# Mutating a nanobody against a DNA-binding protein

The target is a DNA-binding protein, and the binder is a 113-residue nanobody. Effects on binding are estimated from modeled structures and have not been tested experimentally.

Target sequence: MTQTDDATTWTETDHAPETTSAAAPARQPLLLTPDEAGARVRRSGGWMRRKAAAGEIPCTVLGRTILFSDTDLDDLVVMHHRPATG

Starting nanobody: EVQLVESGGGVVQPGGSLRLSCVASRIDVEDHLMAWYRQTPGNQRDWLATITPDDELFYADSVKGRFTVSRDNAKNTVYLQMNSLRPEDTALYYCRDHTRNYWGQGTLVTVSS

Modelled complex:
Amino acid sequence: MTQTDDATTWTETDHAPETTSAAAPARQPLLLTPDEAGARVRRSGGWMRRKAAAGEIPCTVLGRTILFSDTDLDDLVVMHHRPATG
Amino acid sequence: EVQLVESGGGVVQPGGSLRLSCVASRIDVEDHLMAWYRQTPGNQRDWLATITPDDELFYADSVKGRFTVSRDNAKNTVYLQMNSLRPEDTALYYCRDHTRNYWGQGTLVTVSS
Repeated sequence: MTQTDDATTWTETDHAPETTSAAAPARQPLLLTPDEAGARVRRSGGWMRRKAAAGEIPCTVLGRTILFSDTDLDDLVVMHHRPATG
Repeated sequence: EVQLVESGGGVVQPGGSLRLSCVASRIDVEDHLMAWYRQTPGNQRDWLATITPDDELFYADSVKGRFTVSRDNAKNTVYLQMNSLRPEDTALYYCRDHTRNYWGQGTLVTVSS
């Protein structure tokens, strides 16, 4: 009886994963650059810097650098929420 | 505590110039987002210009080309050079530390023909 243990062939297996070795994933930075933060909200880094400079969005300054925390981004999103009005 | 003290306001004719100063204490202005605002009666404060800790300059469209923000780190002072002044520029002008969210007391600019 030819067992179709080639059901293990769905193991094809297990295509070899991309052998680009992943080192352990780097920890996510706590603070994002304007480019990184902008990408999270579909805006350019330049837009992020300009809005922060104008006091229109929150930011975090560390080491003379304008950066953004997750809280800054969450607050930015809340600030621009438009509730359904019907 | 942090204090921001504006000075240099006064009365000037249209087309004239003034330079405002904001002297800071208890912070180093070179490490902060430092900004200028102005306010007319009955209105909220309008942002005008910011100098960043990495020396980038930002301006509101209404003042671009006429106003220049700068910083003298040795004097711990931020400046607003105002040229080609118009009567619409009459306002109380404030310095603000965006990084620590402090405001100065304001200095009055009157542009009168």

Residues are numbered sequentially along each chain, not by an antibody scheme. The nanobody's Trp47, Thr50, Phe58 and His98 gather around the target's helical Ala53, while its Leu33 and Thr52 rest against target Ile66. Binder Asp54 and Glu56 form salt bridges with target Arg49, and binder Glu30 and Asp31 do so with target Arg64.

Each step mutates the template, meaning the best design so far, and is compared with it.

## Step 1: L33K

What happens when Leu33 in the binder's CDR1 becomes lysine?

Result: Predicted affinity decreases sharply. Leucine lies against target Ile66, whereas the lysine variant cannot be placed reliably on the target. A charge is probably unwelcome on this nonpolar surface.

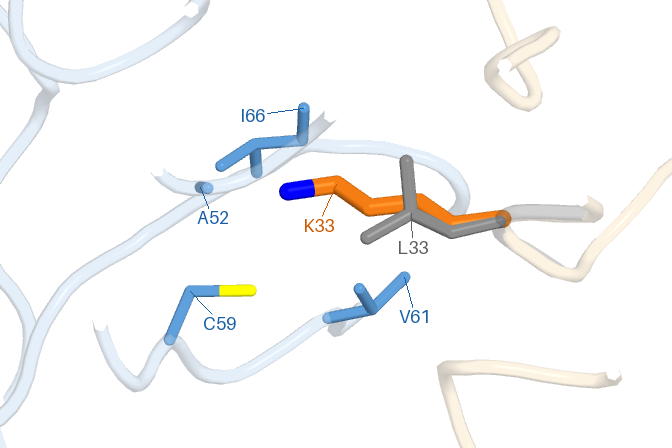
L33K laid onto the template's pose near target Cys59, Val61 and Ile66, with the old side chain gray, the new one orange and target residues blue. The close-ups each come from a single predicted structure, whose polar contacts are dashed; the text goes by what most predictions agree on, which may be fewer bonds.

## Step 2: P53T

How does threonine compare with Pro53 in CDR2?

Result: There is a large decrease in predicted affinity. Proline nestles against target Arg64, but threonine leaves the binding position uncertain. The rigid ring may help shape the loop.

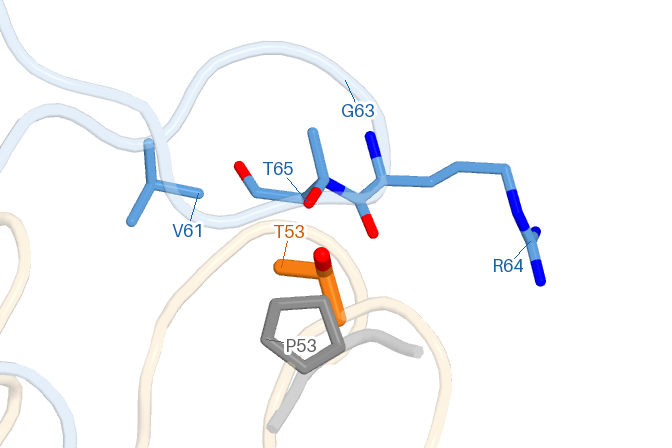
P53T beside target Val61, Gly63, Arg64 and Thr65.

## Step 3: T52D

What does an acid do at CDR2 position 52?

Result: Predicted affinity decreases steeply. Threonine sits against target Ile66, which aspartate only grazes. Binder Asp54 also loses its salt bridge to target Arg49, and binder Arg71 comes near the like-charged target Arg64. A carboxylate seems a poor partner for isoleucine.

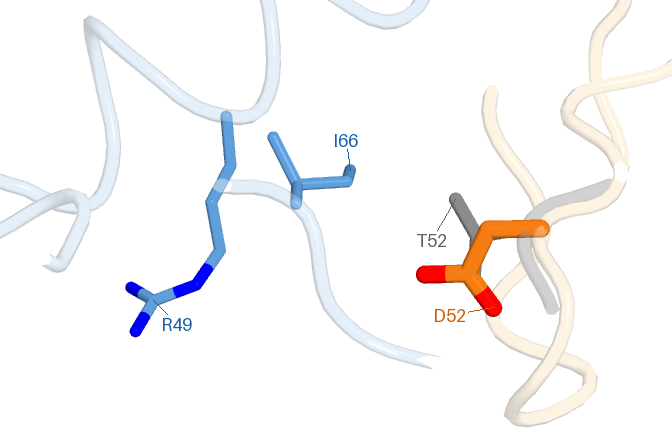
T52D with target Arg49 and Ile66.

## Step 4: E56S

What if CDR2's Glu56 is shortened to serine?

Result: The mutation decreases predicted affinity. A salt bridge with target Arg49 becomes a neutral hydrogen bond, suggesting that the charge itself matters.

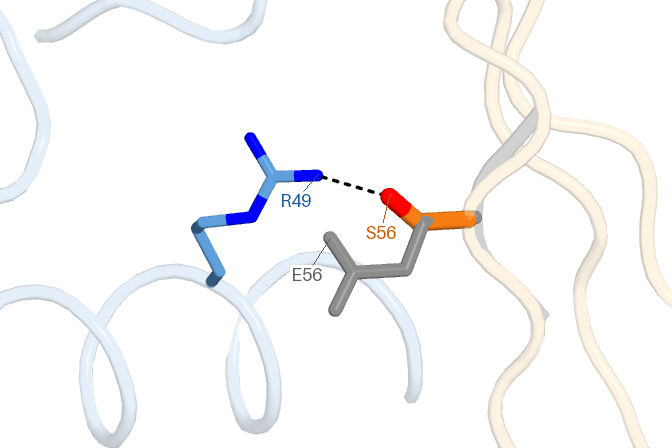
E56S next to target Arg49.

## Step 5: D28T

How does the design respond to threonine in place of CDR1's Asp28?

Result: Predicted affinity increases, and D28T joins the template. Neither residue touches the target consistently, so the contacts do not explain the gain.

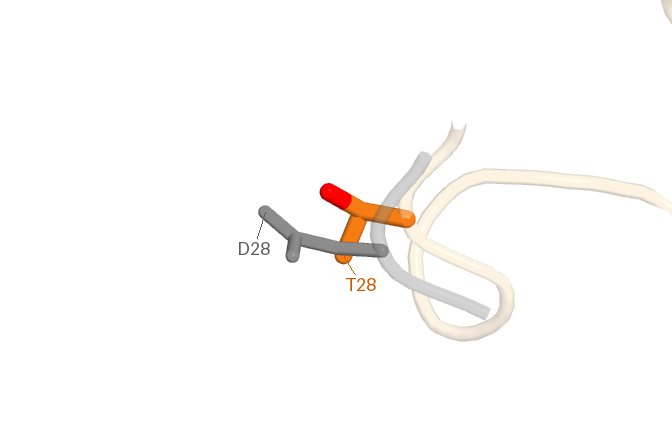
D28T, with no target residue close enough to draw.

## Step 6: P53G

What does glycine do in place of binder Pro53?

Result: Predicted affinity decreases greatly. Proline lies against target Arg64 and hydrogen-bonds to it through the backbone, while glycine merely brushes it. Binder Thr52 also loses target Ile66, and binder Asp54 loses target Arg49, as might happen if the loop loosened.

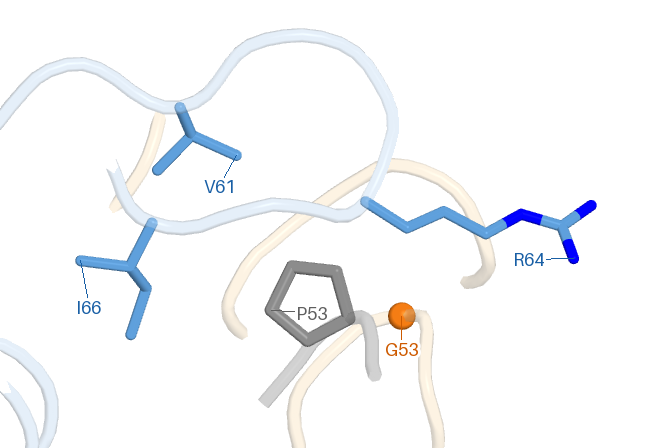
P53G near target Val61, Arg64 and Ile66.

## Step 7: T52M

How does methionine fare at binder position 52?

Result: An increase in predicted affinity brings T52M into the template alongside D28T. Methionine keeps threonine's contact with target Ile66 and also reaches target Ala53, while binder Leu33 gains target Cys59. A longer nonpolar side chain likely fills this space better.

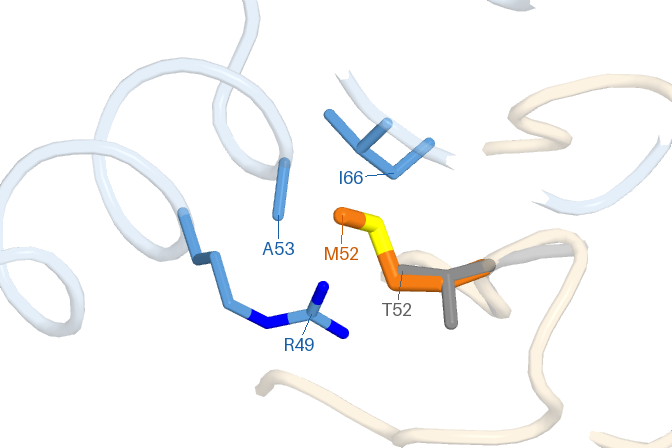
T52M with target Arg49, Ala53 and Ile66.

## Step 8: H98V

What follows when CDR3's His98 becomes valine?

Result: Predicted affinity is essentially unchanged, and the template stays. Histidine hydrogen-bonds to the target's Ala53 backbone and touches its Ala54, whereas valine only skims that area. Binder Trp47 loses its own bond to that backbone but gains contact with target Arg50, which may partly compensate.

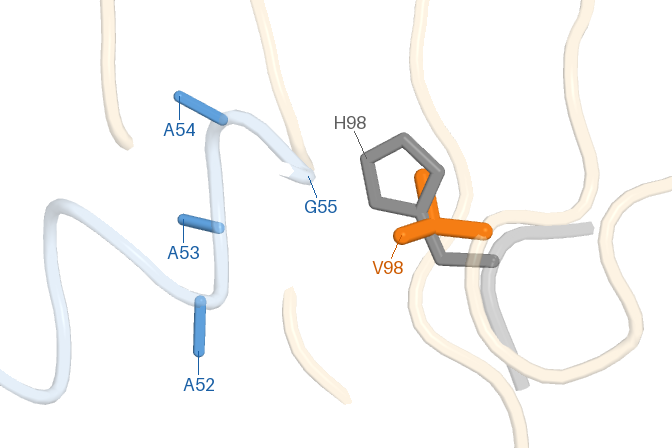
H98V beside target Ala52, Ala53, Ala54 and Gly55.

## Step 9: D54Y

What if tyrosine replaces Asp54 in CDR2?

Result: Predicted affinity decreases markedly. The salt bridge to target Arg49 disappears, and tyrosine leans on target Arg64 instead. Binder Asp31 gains a salt bridge with that arginine, but binder Leu33 and Pro53 lose target Cys59 and Ile66, respectively. Both the missing charge and the added bulk may contribute.

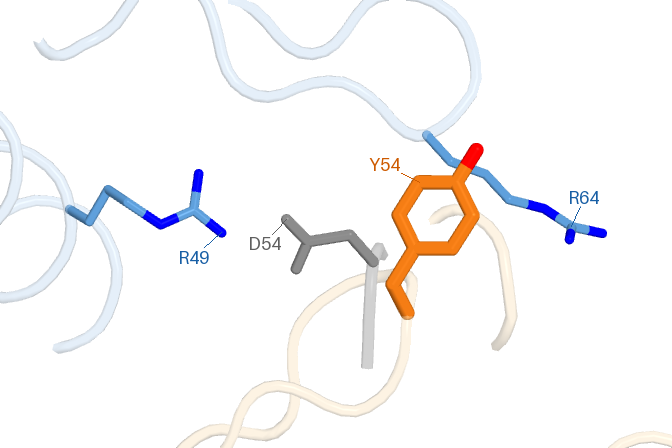
D54Y with target Arg49 and Arg64.

## Step 10: D54G

And what about glycine at that position?

Result: Predicted affinity decreases, though less than with tyrosine. Glycine gives up the bridge to target Arg49 and hardly meets target Arg64, which again pairs with binder Asp31. The two substitutions together point to the value of an acid at position 54.

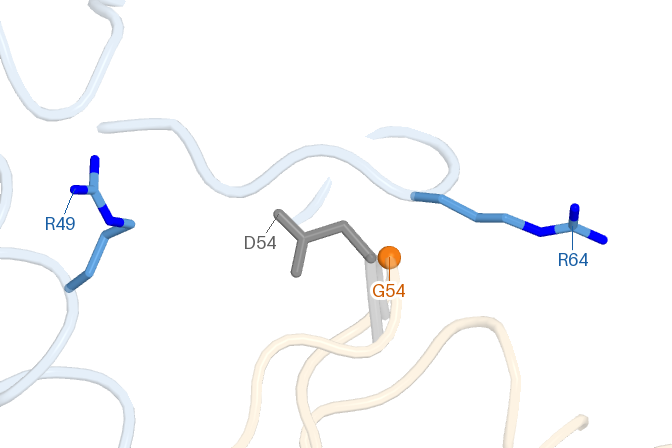
D54G with target Arg49 and Arg64.

## Step 11: P53Q

How does glutamine compare with binder Pro53?

Result: The outcome is a decrease in predicted affinity. Proline now touches target Arg64 and Ile66, but glutamine keeps only the arginine, and binder Leu33 loses target Cys59. Retaining that one contact may soften the loss relative to threonine and glycine.

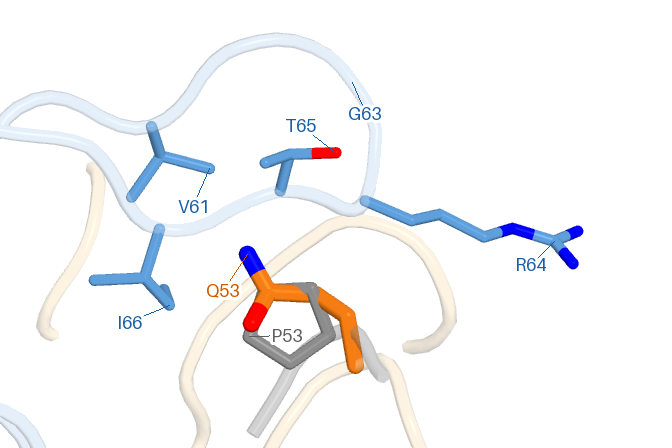
P53Q near target Val61, Arg64 and Ile66.

## Step 12: F58Y

What does adding a hydroxyl to CDR2's Phe58 do?

Result: Predicted affinity holds steady, so phenylalanine remains. Both rings lie against target Arg49, Arg50 and Ala53. Tyrosine adds a hydrogen bond to that Arg49, perhaps worth little because water competes for it.

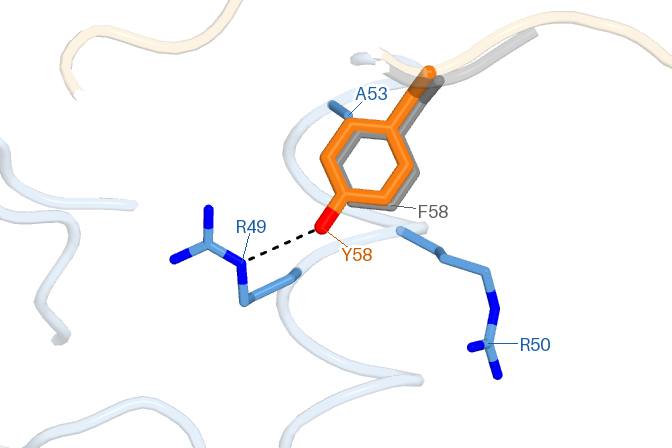
F58Y against target Arg49, Arg50 and Ala53.

## Step 13: D31Y

What happens when CDR1's Asp31 becomes tyrosine?

Result: Predicted affinity increases, and D31Y is carried forward. In this template, aspartate only grazes target Val61, Gly63 and Arg64, without its initial salt bridge. Tyrosine settles against the latter two, and its broad ring plausibly covers this target loop better.

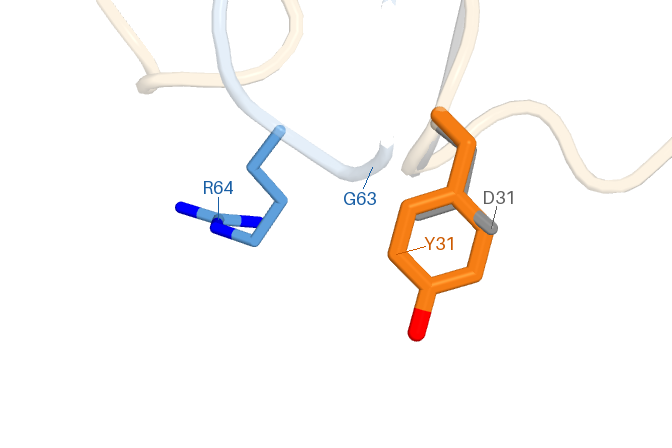
D31Y beside target Gly63 and Arg64.

## Step 14: T50I

How does isoleucine fare in place of CDR2's Thr50?

Result: The model gives a large decrease in affinity. Threonine touches target Ala53 and hydrogen-bonds to its backbone, while the isoleucine variant finds no dependable placement. Isoleucine lacks the hydroxyl and may also crowd the helix.

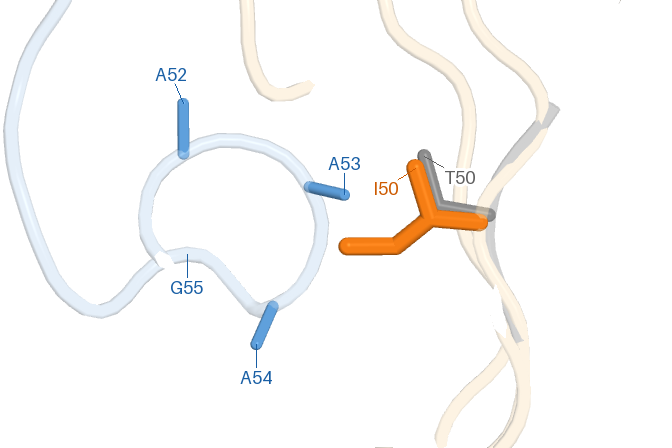
T50I laid onto the template's pose near target Ala52, Ala53, Ala54 and Gly55.

## Step 15: N101G

What if CDR3's Asn101 loses its side chain?

Result: Predicted affinity stays about level, and the template is retained. Neither asparagine nor glycine makes lasting contact with the target.

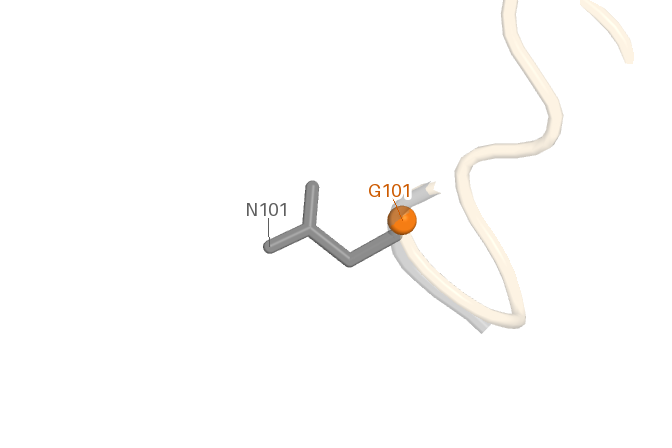
N101G, with no target residue near enough to show.

## Step 16: H32N

What does asparagine do in place of CDR1's His32?

Result: There is no clear change in predicted affinity, so histidine stays. Neither residue engages the target steadily, although contact with target Val61 passes from binder Thr99 to binder Pro53.

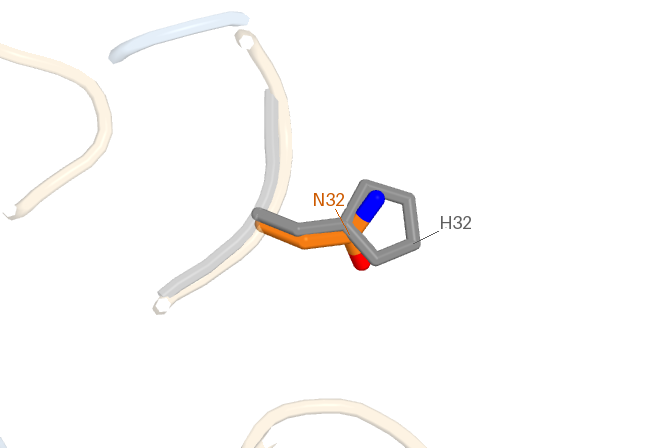
H32N, with no target residue within drawing range.

## The final design

The best design is D28T/D31Y/T52M, with a confidently modeled interface and far higher predicted affinity than the start.

Final nanobody: EVQLVESGGGVVQPGGSLRLSCVASRITVEYHLMAWYRQTPGNQRDWLATIMPDDELFYADSVKGRFTVSRDNAKNTVYLQMNSLRPEDTALYYCRDHTRNYWGQGTLVTVSS

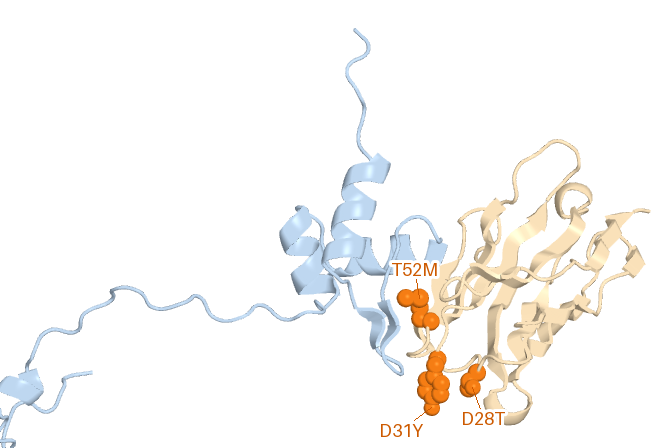
The final complex, with the target pale blue, the binder pale orange and the side chains changed by D28T/D31Y/T52M as orange spheres.

## What this target wants

The predictions favor nonpolar side chains facing the target's Ala53, Cys59 and Ile66, supplied by binder Leu33 and Met52. Near target Arg49, they favor acids at binder positions 54 and 56 and an aromatic ring, phenylalanine or tyrosine, at 58. Beside target Arg64, binder Tyr31 and Pro53 are preferred.

At the target's Ala53 backbone, the small, hydrogen-bonding binder Thr50 appears important, while binder His98 is more replaceable. Binder Trp47 also bonds there but was never varied. Binder Thr28 is favored for reasons the contacts leave open.

The predictions argue against placing a charge at binder position 33 or 52, replacing Pro53, removing either acid that faces target Arg49, or putting a larger nonpolar residue at binder position 50.